Minibinder variants against a Lacal_2735 family protein

The starting design was a 91-residue minibinder that sat with its first and third helices against a Lacal_2735 family protein from a Flavobacteriales bacterium.

Target sequence (possibly one domain of the protein): MPAAAKPTRILSSGFVKMKLKAITNKAEKKRACEAYLKQMEEQREIQKKSRSSIEDTDDIIRFLRAEIKHLTS

Starting design: HPLERMRRRMALRRMILENIQDLKEFVDEIEAEYGPMAARLKQIHREMKAELLRLAGSIDDYTQEDIIKVLNRHFGRQLDAVEEINRRAAQ

Co-folded model of the target and the binder:
């Protein structure tokens, strides 16, 4: 139940995949994927503004979108 | 130049410290659920922390992408360990 904005952390794709792998419940995993997708889209904007590479973030965004589609079927 | 470099150093060091803490929280969650089966995850966390702190000591030599590559290497090891825990729990 996060309501307040916090400084955005920069997460690597590996961390996100690791956290998702630990979730076995399909509905719970889908919710986690959706939350990470929103967070990674925010991270992408921060990285663009700081002229940092967005390649790793784009990779995980593609992964999350595919996973959400899979988990929705 | 000097102010921009200082801001860069602070941001990269913050990123390192935040990721070390995030992994610690993850490992602690796994240990709470699986007990001694989390031992490998704890060891990988110690190794990652040591490597990341060494990078923080020479932070001017590294980019955010370099730090992400180090993180992903260690998280890949942790992913493998989580997969093993899942396999054992399904037995």

Binder L23, F26, F75, L79 and V82 lay along a helical stretch of the target from G14 to A22. Binder M15, E18, N19 and D22 met the target's loop at R9 and I10, while binder E65, I68 and N72 reached the region of target S53 and D56. All structures and outcomes here were computed rather than measured, and a better or worse rank reflects how a structure prediction model judged each variant's interface. Each mutant was made from the best design so far, and all mutations were in the binder.

1. The first mutant changed I to L at position 68, in helix 3, where isoleucine rested against target D56. It ranked far worse than the starting design. The leucine lay against target S12 instead. The two side chains are the same size, so the position of the branch probably mattered to the fit.

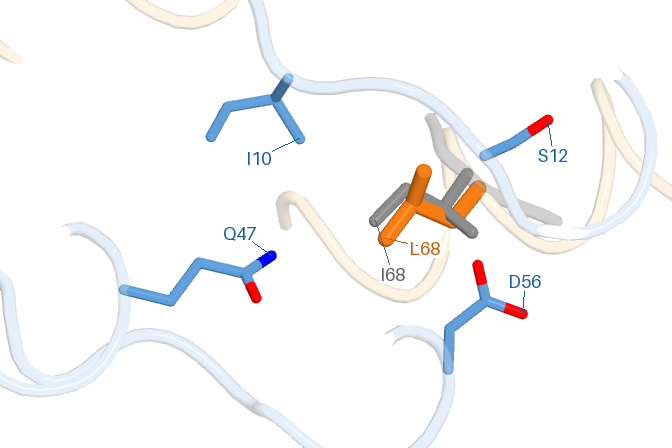
I to L at position 68, with the old side chain in gray, the new one in orange and target I10, S12, Q47 and D56 in blue. The close-ups each come from a single predicted structure, whose polar contacts are dashed; the text counts only contacts that most of the models share.

2. N to T at position 72 replaced a helix 3 residue that hydrogen-bonded to target S12, S13 and D56 and to the backbone of G14. The mutant ranked far worse, and the model could not place it with confidence. Threonine is shorter and has no amide, so it probably could not span these partners.

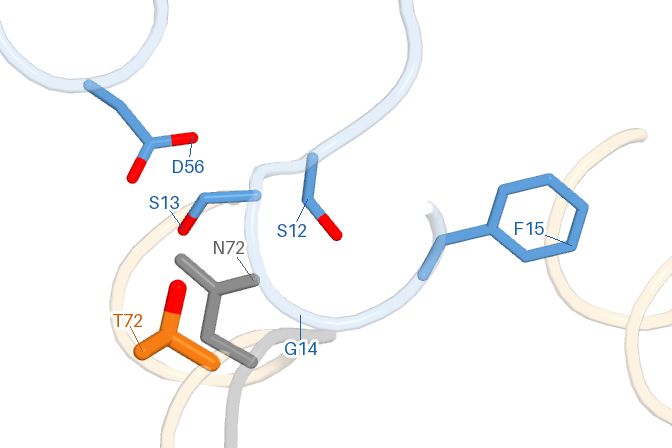
N to T at position 72, with target S12, S13, G14, F15 and D56.

3. This mutant combined L to F at position 23 with E to R at position 83. The leucine touched target M18, and the glutamate formed a salt bridge with target K21. The pair ranked worse. Binder F23 still met target M18, but R83 put a positive charge beside the lysine. Repulsion is a plausible cause, although the larger ring may have contributed.

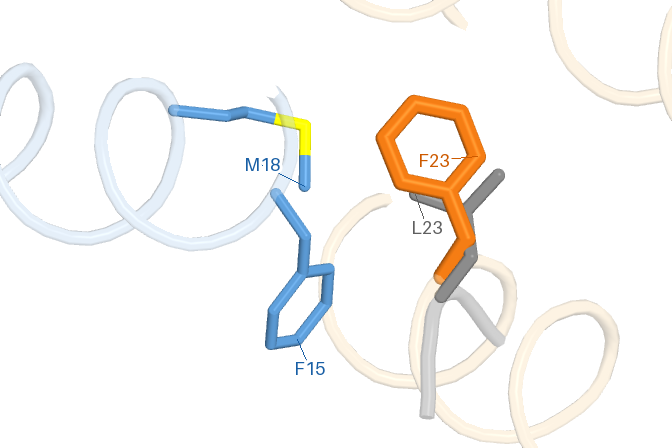
L to F at position 23, with target F15 and M18.

4. E to R at position 33 altered a helix 1 residue that had no consistent contact with the target. This mutant ranked far better and became the best design so far, so R33 was carried forward. The arginine hydrogen-bonded to the backbone of target A22. Its long side chain can donate to a backbone carbonyl, which glutamate cannot, and this probably secured the edge of the interface.

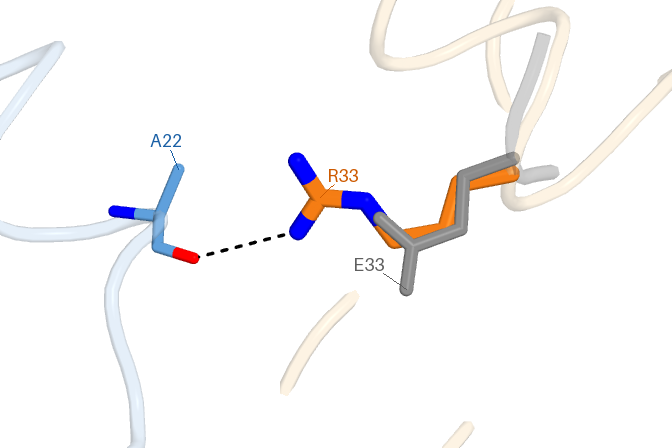
E to R at position 33, with target A22.

5. E to F at position 65 was paired with F to V at position 75. The glutamate touched target S53 near the like charge of E55, and the original phenylalanine covered target G14, F15 and M18. Against the R33 design, the mutant ranked far worse. Binder F65 met target S53 and D56, while V75 fell short of target F15, and binder F26 lost target K19 and A22. Removing the central ring may have loosened the packing, but neither mutation was tried alone.

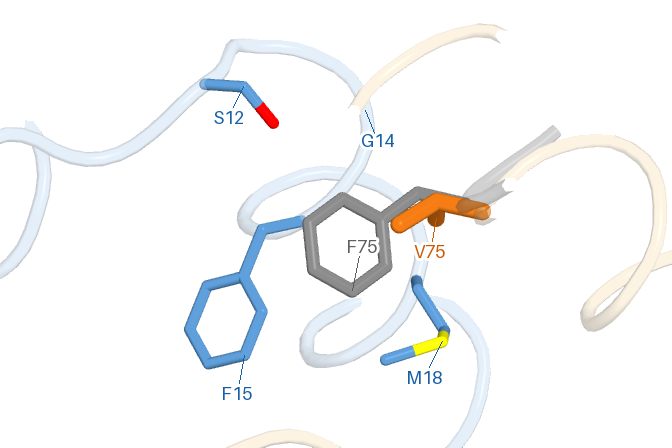
F to V at position 75, with target S12, G14, F15 and M18.

6. Helix 1 received E to D at position 18 and N to Y at position 19. The glutamate lay against target R9, and the asparagine by now only grazed target I10. The ranking stayed about level, and neither was kept. Binder D18 still touched target R9, and Y19 lay against target R9 and F15 and hydrogen-bonded to the backbone of I10 and S12. Losses elsewhere, including binder M15 against target I10, may have offset these gains.

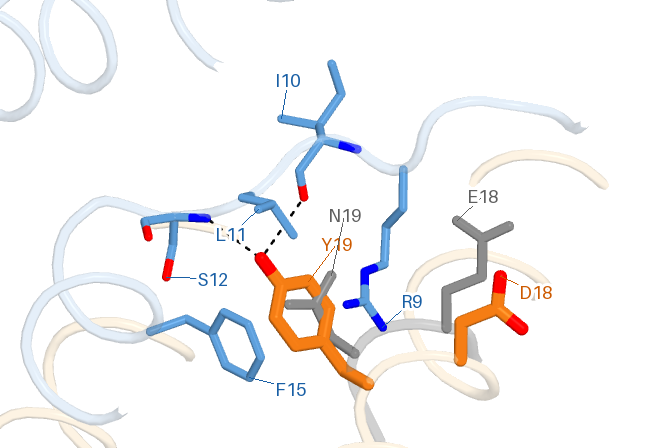
N to Y at position 19 and E to D at position 18, with target R9, I10, L11, S12 and F15.

7. I to V at position 30 came with Q to M at position 64. The isoleucine brushed target A22, while the glutamine touched target I10 and hydrogen-bonded to Q47. The result ranked far worse. No reliable bound arrangement emerged, so contacts could not show whether the shorter side chain or the missing amide was responsible.

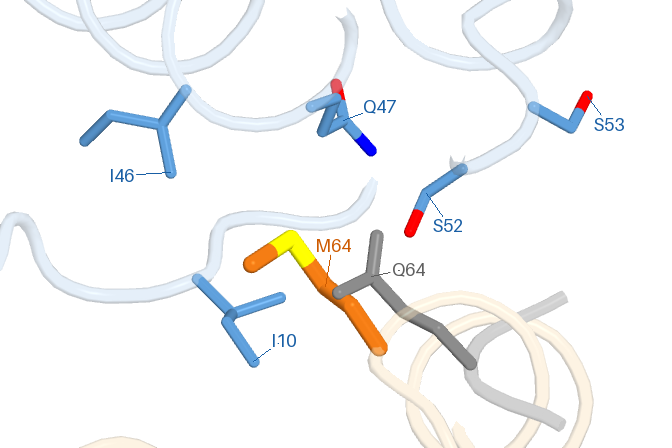
Q to M at position 64, with target I10, I46, Q47, S52 and S53.

8. L to F at position 71 enlarged a helix 3 residue that sat against target S12. It ranked far worse, and the binder's placement became uncertain. There may have been too little room for a rigid ring beside the target's loop.

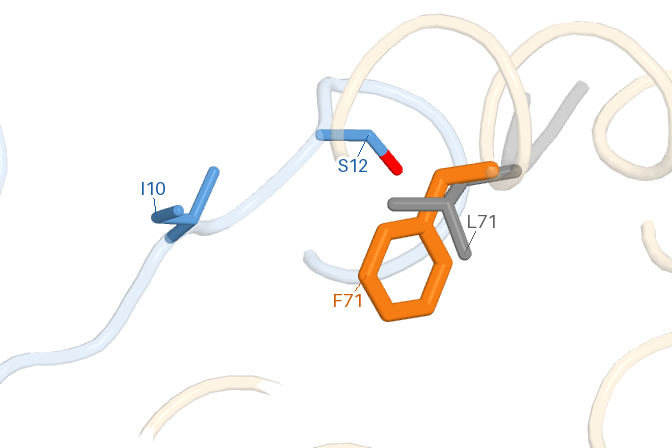
L to F at position 71, with target I10 and S12.

9. R to Q at position 14 was combined with L to A at position 71. The arginine had no lasting target contact, and the leucine touched target S12. This mutant ranked worse. Binder Q14 stayed out of the interface, and A71 met target L11. Nearby, binder M15 moved from target I10 to R9 and L11, and binder D22 lost its salt bridge to target R9. The loop may have shifted into space vacated by the leucine.

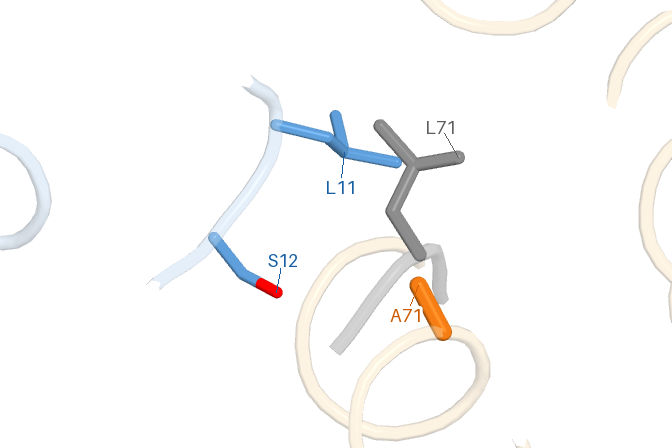
L to A at position 71, with target L11 and S12.

10. E to D at position 18 and L to A at position 71 shortened the residues touching target R9 and S12, respectively. Together they ranked far worse. Binder D18 held no steady contact, and A71 only skimmed target L11. D18 had been tolerated in mutant 6, whereas both A71 mutants fell, so loss of the leucine was the likelier cause, though it was not isolated.

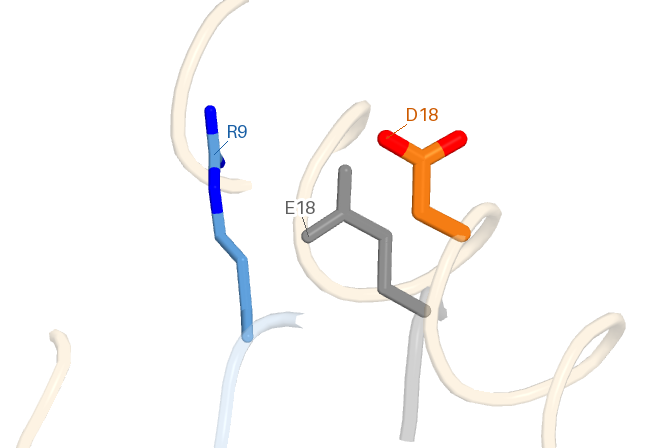
E to D at position 18, with target R9.

11. E to N at position 65 removed the charge from a residue that touched target S53 and lay near target E55. The mutant ranked far worse. The asparagine still touched target S53, and binder D22 gained packing against target R9. Removing a like charge might have been expected to help, and the contacts did not explain the drop.

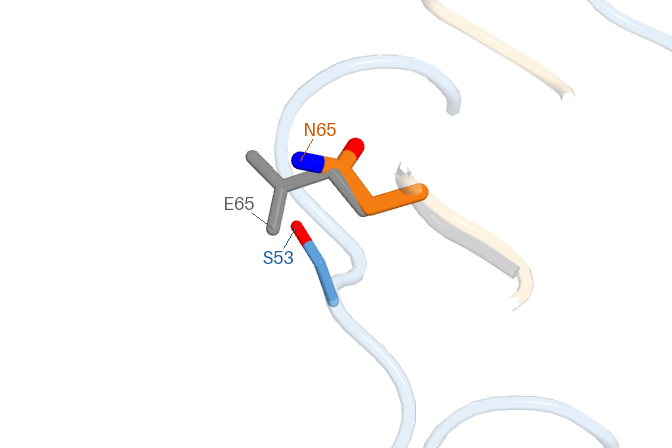
E to N at position 65, with target S53.

12. N to Q at position 72 lengthened the side chain that hydrogen-bonded to target S12, S13, D56 and the G14 backbone. It ranked far worse, with no dependable placement on the target. Glutamine keeps the amide but holds it one carbon farther out. Taken with the threonine mutant, this suggested that the site needed both the amide and asparagine's reach.

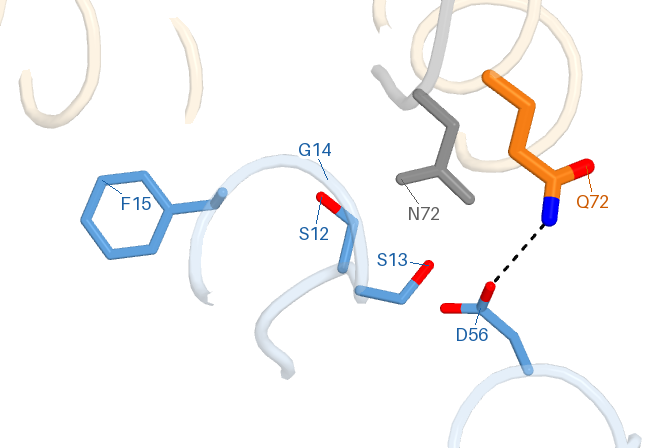
N to Q at position 72, with target S12, S13, G14, F15 and D56.

13. This mutant carried D to Y at position 22 and Q to V at position 64. The aspartate formed a salt bridge with target R9 and touched target F15, while the glutamine met target I10 and hydrogen-bonded to Q47. The combination ranked far worse, and the predicted complex was too uncertain to read. Either the lost charge pair or a helix-disfavoring valine could have been to blame.

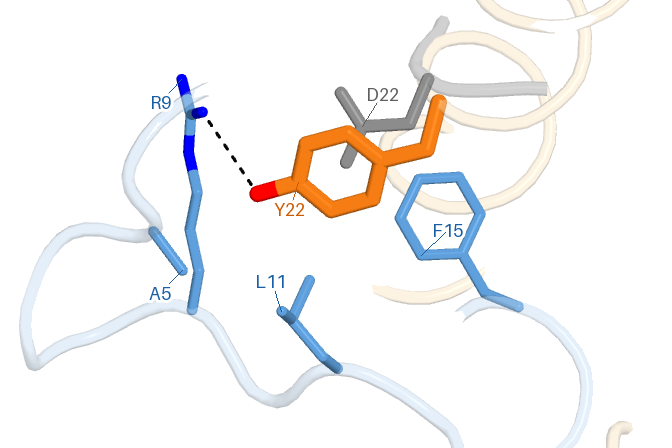
D to Y at position 22, with target A5, R9, L11 and F15.

14. E to S at position 83 replaced the glutamate that lay against target K21 and formed a salt bridge with it. The mutant ranked about the same and was not kept. Serine scarcely reached the lysine, and binder L79 gained contact with target K17. The salt bridge therefore seemed dispensable, and its loss alone probably did not account for mutant 3.

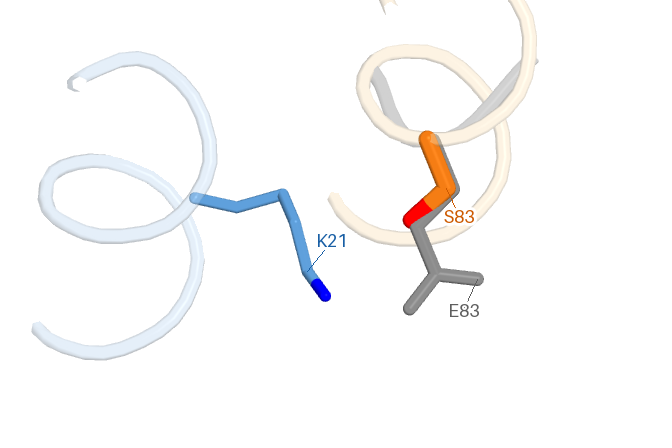
E to S at position 83, with target K21.

15. M to F at position 15 and I to M at position 30 were made together in helix 1. The original methionine rested on target I10, and the isoleucine only grazed target A22. This mutant ranked better, and both mutations joined R33 in the best design so far. Binder F15 kept the contact with target I10 and M30 settled against target A22, although binder Q64 lost its hydrogen bond to target Q47. Better hydrophobic packing at either position could explain the gain.

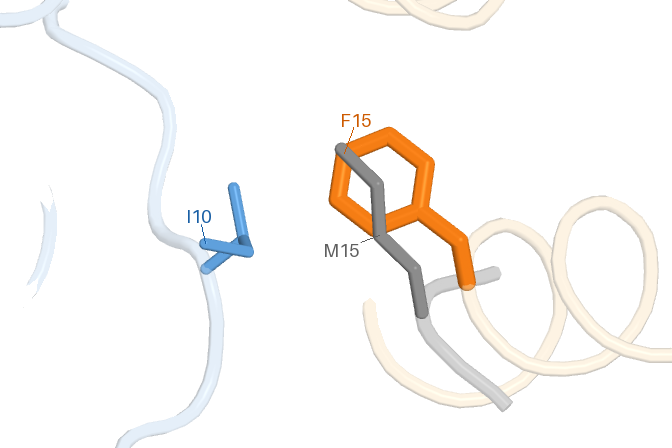
M to F at position 15, with target I10.

16. E to D at position 18 was paired with F to Y at position 75. The glutamate now formed a salt bridge with target R9, and the phenylalanine covered target G14, F15 and M18. The result ranked about level with mutant 15, which stayed the best design so far. Both new residues kept these contacts, probably because the charge and the ring were preserved.

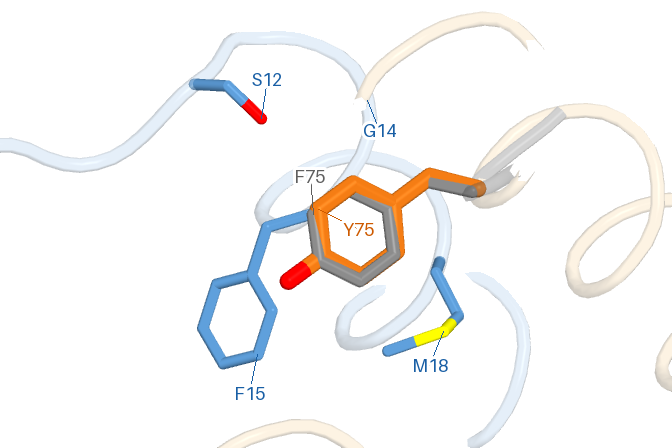
F to Y at position 75, with target S12, G14, F15 and M18.

17. F to L at position 15 accompanied F to Y at position 75. The first ring touched target I10, and the second lay over target G14, F15 and M18. The rank was essentially unchanged, and neither mutation was kept. Each replacement met the same partners, suggesting that target I10 did not require an aromatic neighbor.

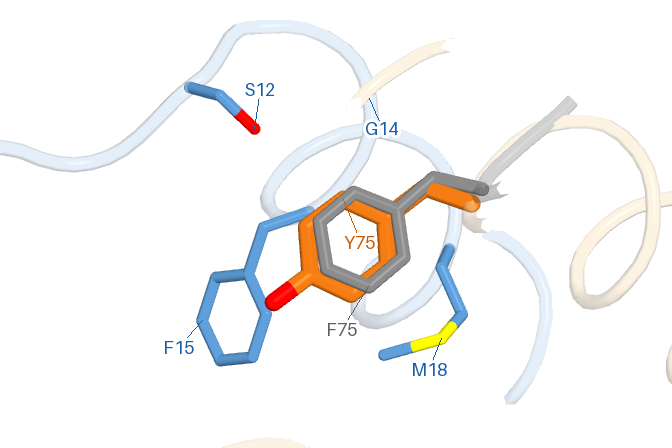
F to Y at position 75, beside target S12, G14, F15 and M18.

18. Helix 3 received Q to E at position 64 and Q to A at position 78. Binder Q64 lightly touched target I10, Q47 and S52, and binder Q78 lay against target M18. The mutant ranked better, and both mutations were carried forward. Binder E64 only brushed target S52. Binder A78 kept contact with target M18 and L79 now met it too, while binder M30 lost its packing against target A22. A small, helix-favoring alanine may have let the helix sit closer, or the added negative charge may have suited this lysine-rich target.

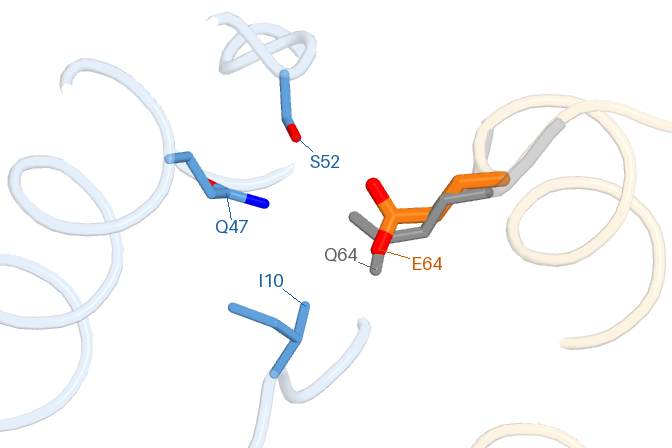
Q to E at position 64, with target I10, Q47 and S52.

19. E to T at position 29 was combined with F to Y at position 75. The glutamate made only slight contact with target K19, and the phenylalanine covered target G14, F15 and M18. Compared with mutant 18, this one ranked about the same and was not kept. Binder T29 had no regular target contact, Y75 kept the ring's partners, and binder E65 lost target S53 and lay near target E55. Position 29 appeared to contribute little in this design.

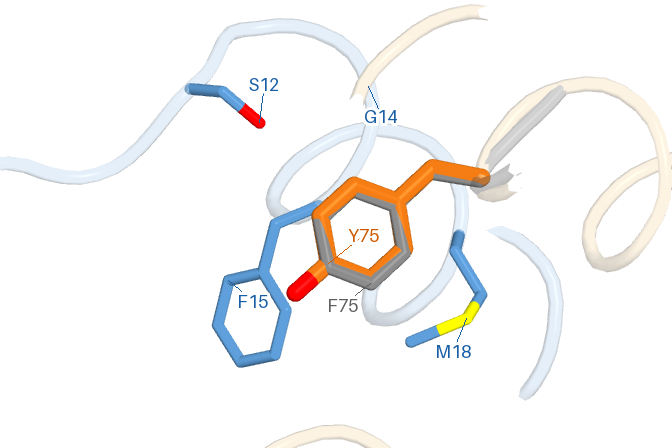
F to Y at position 75, shown with target S12, G14, F15 and M18.

The best design overall was mutant 18, which ranked far better than the start and had a confidently predicted interface. It carried M to F at position 15, I to M at position 30, E to R at position 33, Q to E at position 64 and Q to A at position 78.

Final design: HPLERMRRRMALRRFILENIQDLKEFVDEMEARYGPMAARLKQIHREMKAELLRLAGSIDDYTEEDIIKVLNRHFGRALDAVEEINRRAAQ

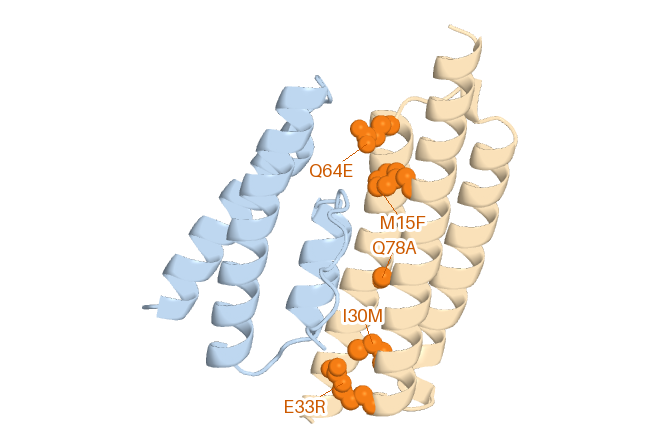
The whole final complex, with the target in pale blue, the binder in pale orange and side chains that differ from the start as orange spheres.

Against this target, the predictions favored a hydrophobic face, formed by binder L23, F26, F75, A78, L79 and V82, over the target helix around M18. Position 75 accepted either F or Y. Polar contacts flanked this face: asparagine at 72 bonded to target S12, S13, G14 and D56, and arginine at 33, the only mutation shown to help by itself, reached the backbone of target A22. At the target's loop, the favored designs had a hydrophobic residue at 15 against target I10 and acidic residues at 18 and 22 beside target R9. They also retained binder E65, I68 and L71. Binder F15 with M30, and E64 with A78, were supported only as pairs, while the glutamates at 29 and 83 appeared replaceable by small polar residues.

The predictions disfavored even conservative changes in the stretch from 65 to 72: N at 65, L at 68, F at 71, and T or Q at 72. On the less certain evidence of paired mutations, they also argued against small side chains at 71 and 75, M or V at 64, Y in place of the acid at 22, and a positive charge at 83 facing target K21.